# Reading a nanobody interface on TonB, residue by residue

The surface covered by this nanobody spanned several strands, a neighboring helix and adjoining loops of the Bacteroidales energy transducer TonB (the sequence may represent one domain). All structures and binding effects here were model predictions, and experiments might show something different.

Target sequence: MKRTMIFLLLTLTLCTGSALAQNFGTSSDKVFTAVEQMPQFPGGDSKLMKYISENIKYPETDECVDGQVIVQFVVTKTGEVGDVKVVRHLHPMFDEEAVRVVKSLPKFIPGRMNGVPVNVWYTLPVRFHPEHNIPESLSPIDGIIIE

Starting nanobody: QVQLVESGGGLVQAGDSLRLSCAASGRLFSAYAMGWFRQALGKEREFVAVINLIGDRTYYTDSVKGRFTISRDNAKNTVYLQMNSLKPEDTAVYYCARASSFGINLGPFRSNYSYWGQGTQVTVSS

Numbering runs sequentially along each chain, without an antibody scheme. Each candidate was built from, and compared with, the best design so far, called the parent.

## 1. Binder positions 54 and 103

Valine in place of Ile54, with arginine in place of Gly103, appeared to compromise predicted binding severely. In the parent, CDR2's Ile54 lay against the target's Ile70 and Arg88, while CDR3's Gly103 formed a backbone-to-backbone hydrogen bond with the target's Thr123. The candidate could not be placed reliably. Arginine may have crowded that close pairing, but the two replacements could not be separated.

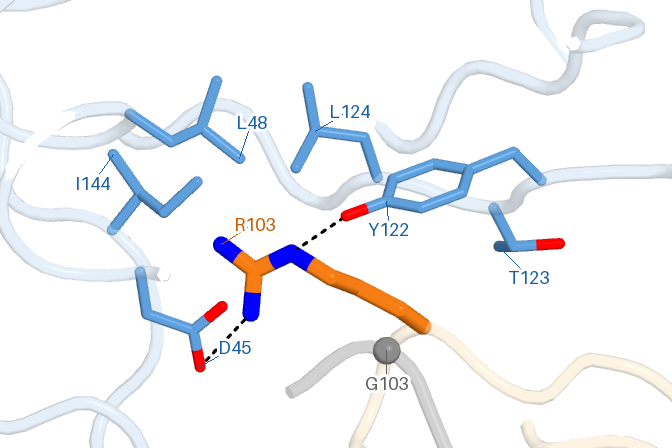
Arginine in place of Gly103 near target Tyr122, Thr123 and Leu124, with the old side chain gray, the new one orange and target residues blue. The close-ups each come from a single predicted structure, whose polar contacts are dashed; only those that persist from model to model count as bonds in the text.

## 2. Binder positions 103 and 108

Aspartate in place of Gly103, with serine in place of Pro108, had a strongly unfavorable computed effect. No dependable binding geometry emerged. CDR3's Pro108 had only grazed the target's Ala34, so I suspected the disturbance beside the target's Thr123, although removing a proline could also have loosened the loop.

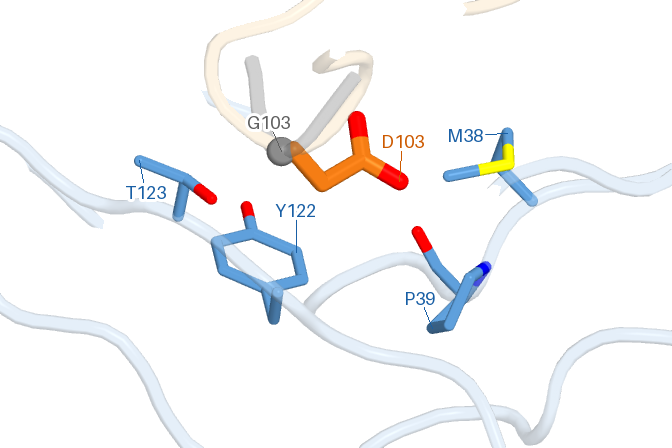
Aspartate in place of Gly103, with target Met38, Tyr122 and Thr123.

## 3. Binder positions 102 and 109

With isoleucine in place of Phe102 and asparagine in place of Phe109, predicted affinity fell sharply. Both rings belonged to CDR3. Phe102 had rested on the target's Asp45, Met49 and Leu124, with a backbone hydrogen bond to Asp45. Phe109 had covered the target's Ala34, Val35, Glu36 and Met113. The candidate's position was unresolved, and either replacement might have been responsible.

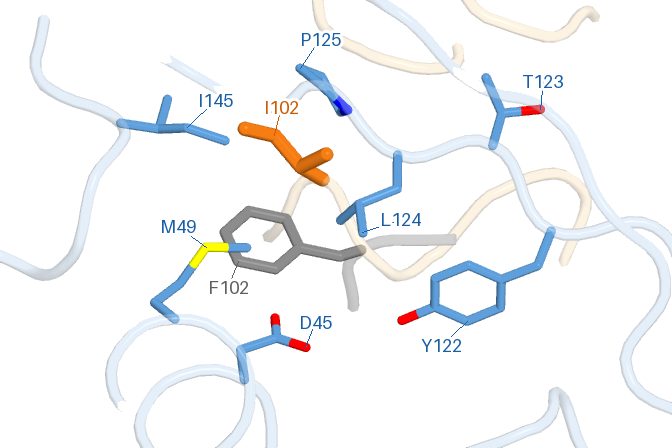
Isoleucine in place of Phe102, with target Asp45, Met49 and Leu124.

## 4. Binder position 103

The complex bearing valine in place of Gly103 was predicted to be far looser than the parent's, and had no trustworthy arrangement. Here the glycine's replacement stood alone. Glycine permits close approach and unusual backbone angles, and branched valine probably denied one or both to the pairing with the target's Thr123.

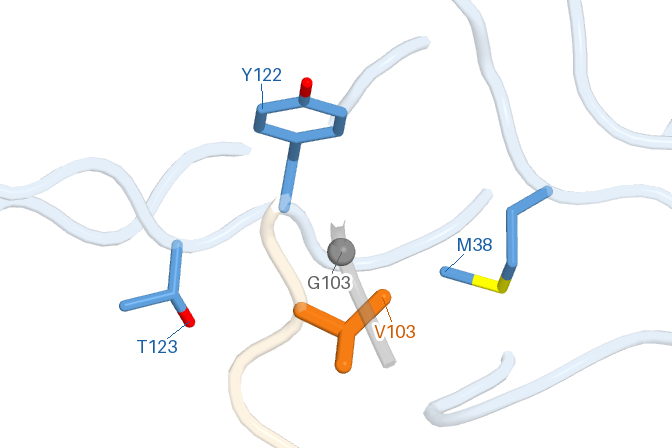
Valine in place of Gly103, with target Met38, Tyr122 and Thr123.

## 5. Binder position 109

Arginine in place of Phe109 appeared to damage modelled binding badly, leaving no convincing placement. The ring had lain across the target's Ala34, Val35, Glu36 and Met113. Despite the nearby glutamate, a flexible, charged side chain seemed a poor substitute for a flat, nonpolar face on this largely hydrophobic patch.

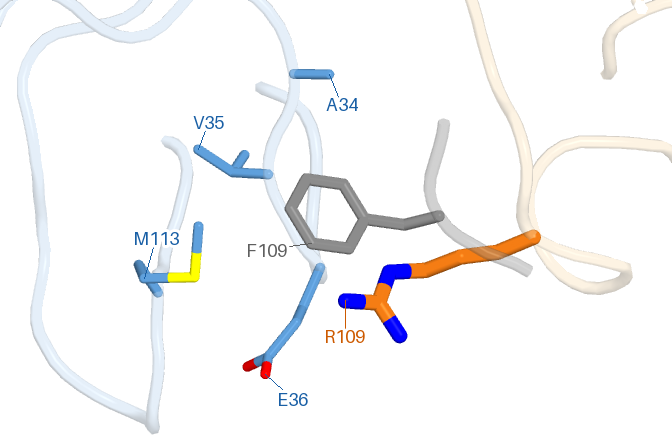
Arginine in place of Phe109, with target Ala34, Val35, Glu36 and Met113.

## 6. Binder position 104

Leucine in place of Ile104 had a favorable predicted effect. Both isomers leaned on the target's Met38 from CDR3, though the binder shifted its position. Moving the branch one carbon away from the backbone may have eased the fit, but the contacts alone did not explain the gain. This candidate became the parent.

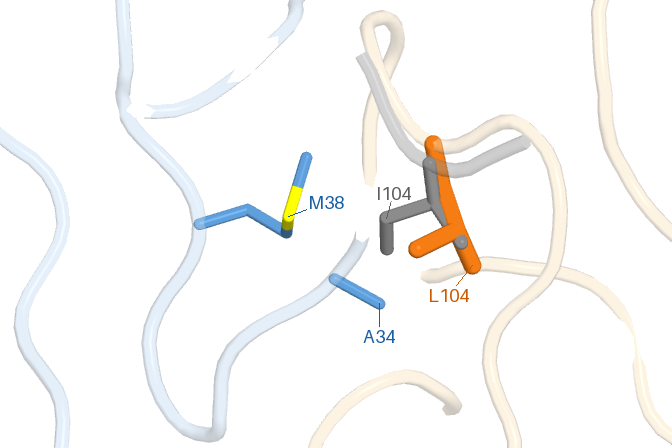
Leucine in place of Ile104 near target Ala34 and Met38, with the old binder laid onto the new pose.

## 7. Binder position 54

After alanine in place of Ile54, computed affinity was essentially unchanged. Alanine scarcely reached the target's Ile70 and Arg88, where isoleucine had made solid contact. However, the binder moved and its Asp56 gained a salt bridge to that arginine, possibly offsetting the lost packing. The parent kept Ile54.

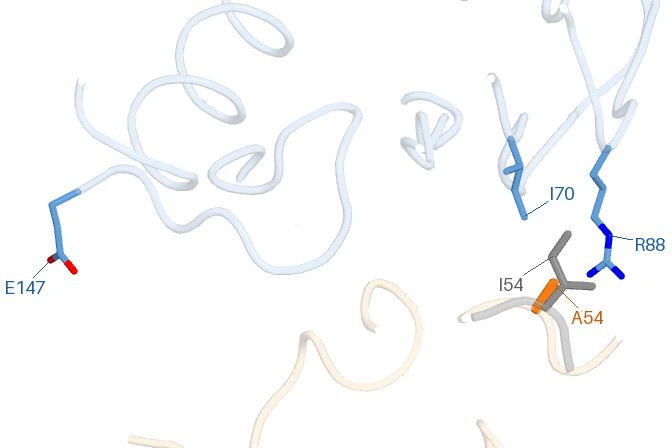
Alanine in place of Ile54, with target Ile70 and Arg88.

## 8. Binder positions 103 and 109

Glutamine in place of Gly103, with tyrosine in place of Phe109, gave a complex expected to be much looser than the parent's. Glutamine met the target's Tyr122 but lacked the backbone bond to its Thr123. Tyrosine retained the ring's contacts except the target's Ala34.

In the shifted complex, the binder's Ser101 gained a hydrogen bond to target Asp45, while its Leu53 left target Pro125 and its Phe102 left target Tyr122. The lost backbone pairing seemed the likelier cause, though tyrosine was never tested alone.

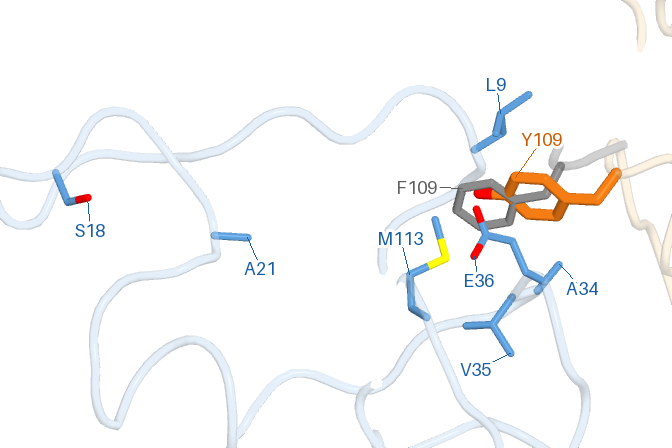
Tyrosine in place of Phe109, with target Ala34, Val35, Glu36 and Met113.

## 9. Binder positions 103 and 108

Leucine in place of Gly103, with phenylalanine in place of Pro108, appeared to weaken predicted binding greatly. Leucine nestled against the target's Leu48, Tyr122 and Leu124, and phenylalanine against its Ala34. As the binder shifted, its Ser101 bonded to target Asp45, but its Phe102 lost target Tyr122 and the backbone bond to target Thr123 disappeared. Extra hydrophobic contact apparently could not make up for the disrupted loop.

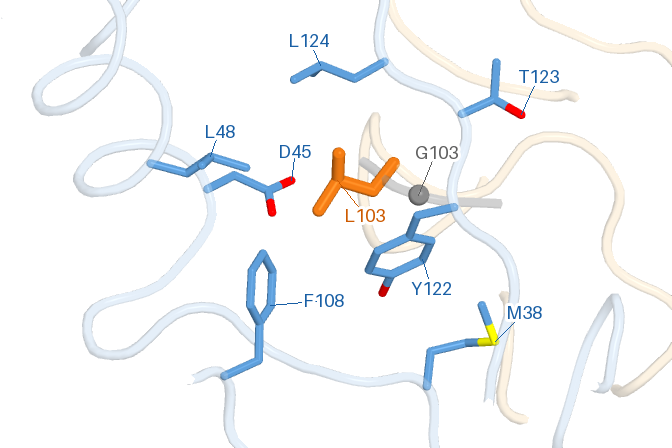
Leucine in place of Gly103, with target Leu48, Tyr122, Thr123 and Leu124.

## 10. Binder position 101

Lysine in place of Ser101 was strongly unfavorable for modelled binding. This CDR3 serine had just brushed the target's Gln40 and Asp45, whereas lysine lay against Gln40 and hydrogen-bonded to it.

The binder also shifted. Its Asp56, Phe102 and Leu104 gained contacts with target Arg88, Pro125 and Ile70, respectively, while its Leu53, Ile54 and Phe102 lost target Pro125, Ile70 and Tyr122. Accommodating the long side chain may have pushed the whole interface into a poorer fit.

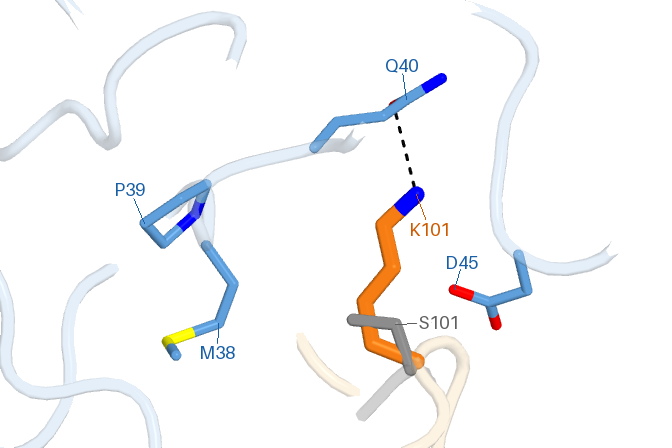
Lysine in place of Ser101, with target Gln40 and Asp45.

## 11. Binder positions 30 and 108

With tyrosine in place of Ser30 and aspartate in place of Pro108, predicted affinity improved. CDR1's Ser30 had no consistent partner, but tyrosine set its ring against the target's Pro125 and hydrogen-bonded to its Asp142. The binder shifted, bringing its Ala31 onto that proline too. Asp108 made no lasting target contact.

An aromatic ring with a polar tip suited a proline near a carboxylate, making tyrosine the plausible contributor, although neither replacement was isolated. Both were carried into the new parent.

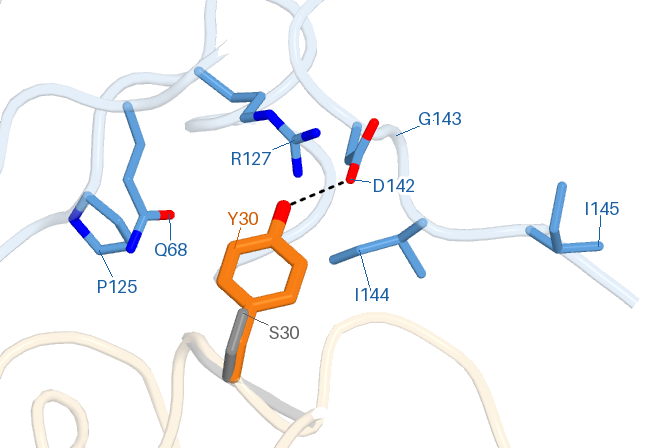
Tyrosine in place of Ser30, with target Pro125, Arg127 and Asp142.

## 12. Binder positions 32 and 103

The complex with tryptophan in place of Tyr32 and glutamate in place of Gly103 was computed to be far looser than the parent's, with no reliable orientation. CDR1's Tyr32 had hydrogen-bonded to the target's Asp45, and tryptophan lacked its hydroxyl. Since glutamate also replaced the sensitive glycine facing target Thr123, tryptophan's own effect remained unknown.

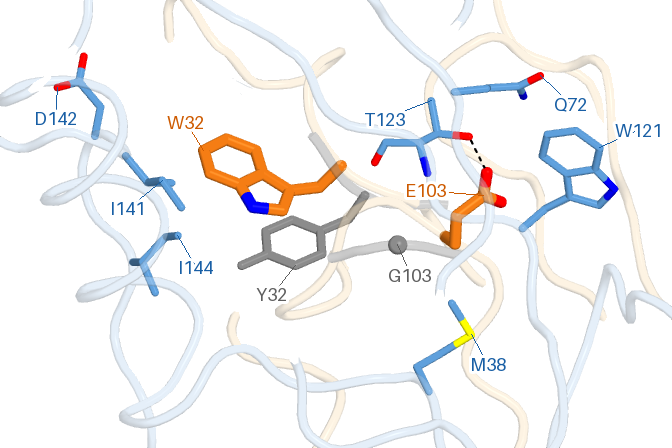
Glutamate in place of Gly103 and tryptophan in place of Tyr32, with target Met38, Trp121 and Thr123.

## 13. Binder positions 53 and 103

Proline in place of Leu53, with leucine in place of Gly103, appeared to undermine predicted binding heavily. CDR2's Leu53 had rested on the target's Thr123 and Pro125, beside the glycine's backbone pairing. The candidate had no credible placement. Proline could have distorted CDR2, but losing the glycine might have been enough.

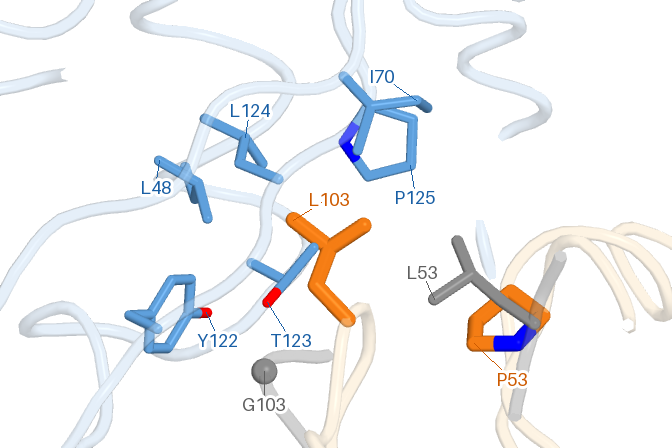
Leucine in place of Gly103 and proline in place of Leu53, with target Ile70, Thr123 and Pro125.

## 14. Binder position 102

Leucine in place of Phe102 was about neutral for computed binding. It preserved the packing against the target's Asp45, Met49, Tyr122 and Leu124, kept the backbone hydrogen bond to Asp45 and added one to Tyr122. This site therefore seemed to accept suitably shaped hydrophobic bulk without requiring a ring. The parent retained Phe102.

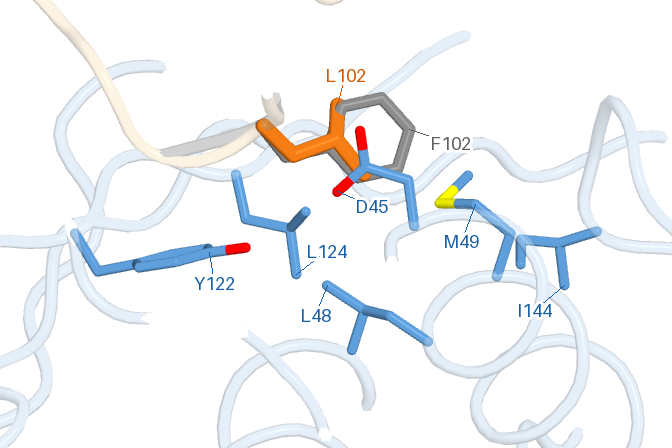
Leucine in place of Phe102, with target Asp45, Met49, Tyr122 and Leu124.

## 15. Binder position 100

Following alanine in place of Ser100, predicted affinity stayed about the same. Either residue at this CDR3 position only skimmed the target's Asp45, so the hydroxyl probably contributed little. The replacement was not carried forward.

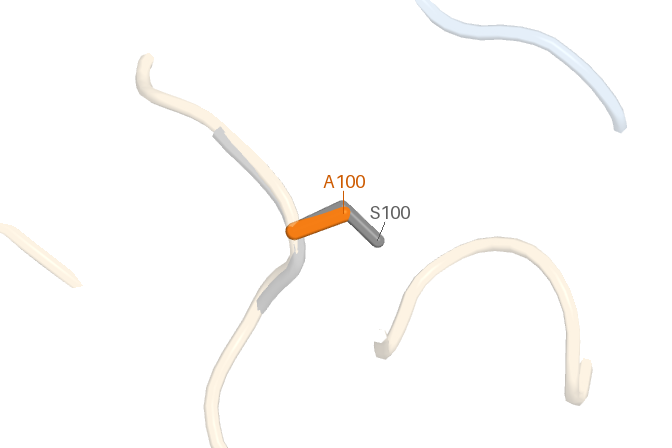
Alanine in place of Ser100, with no target residue close enough to be drawn.

## 16. Binder position 28

The complex bearing glutamine in place of Leu28 was predicted to differ little in strength from the parent's. Both side chains lay against the target's Met49 from CDR1, suggesting that glutamine's methylene groups could stand in for leucine. The parent kept Leu28.

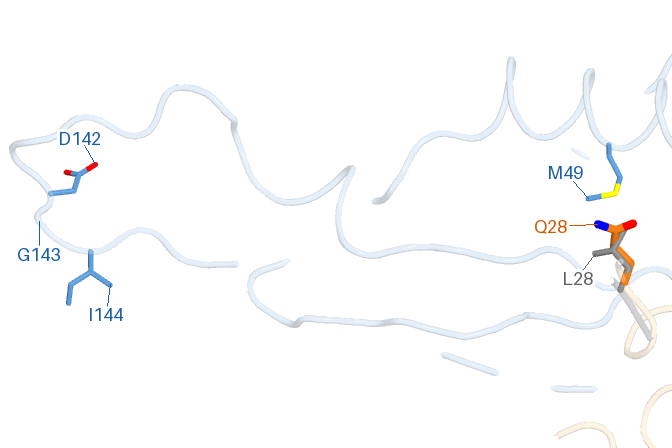
Glutamine in place of Leu28, with target Met49 and Ile144.

## What the predictions favored on this target

Candidate 11 was the best design overall, carrying tyrosine in place of Ser30, leucine in place of Ile104 and aspartate in place of Pro108. Its predicted binding was far better than the starting nanobody's, and its interface was modelled with confidence.

Final nanobody: QVQLVESGGGLVQAGDSLRLSCAASGRLFYAYAMGWFRQALGKEREFVAVINLIGDRTYYTDSVKGRFTISRDNAKNTVYLQMNSLKPEDTAVYYCARASSFGLNLGDFRSNYSYWGQGTQVTVSS

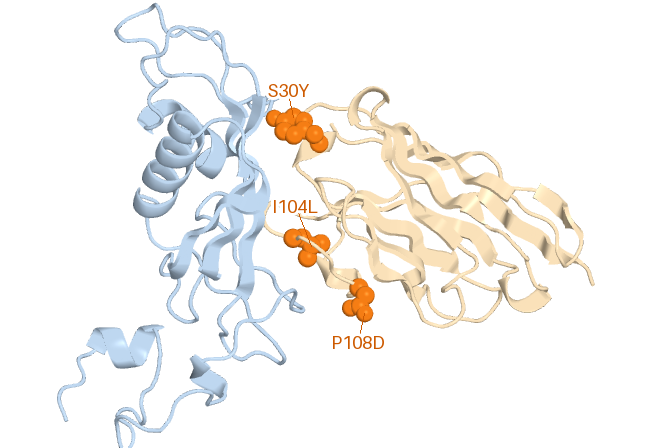
The whole final complex, with the target pale blue, the binder pale orange and side chains that differ from the start as orange spheres.

The predictions favored a CDR3 with glycine at 103, pairing its backbone with the target's Thr123. Around it they favored phenylalanine or leucine at 102 for the target's Met49, Tyr122 and Leu124, leucine at 104 for its Met38, and phenylalanine at 109 for its Val35, Glu36 and Met113.

The preferred design also placed the binder's Tyr30 against target Pro125 and Asp142, and its Leu53 against target Thr123 and Pro125. Hydrogen bonds joined the binder's Tyr32 to target Asp45, its Ser101 to target Gln40, and its Ser111 and Asn112 to the backbone of target Glu36 and Val35. Binder positions 28, 54 and 100 tolerated the single replacements tried.

The predictions argued against lysine at binder position 101, arginine at 109 and, most consistently, giving up the glycine at 103, even where a larger residue made new contacts.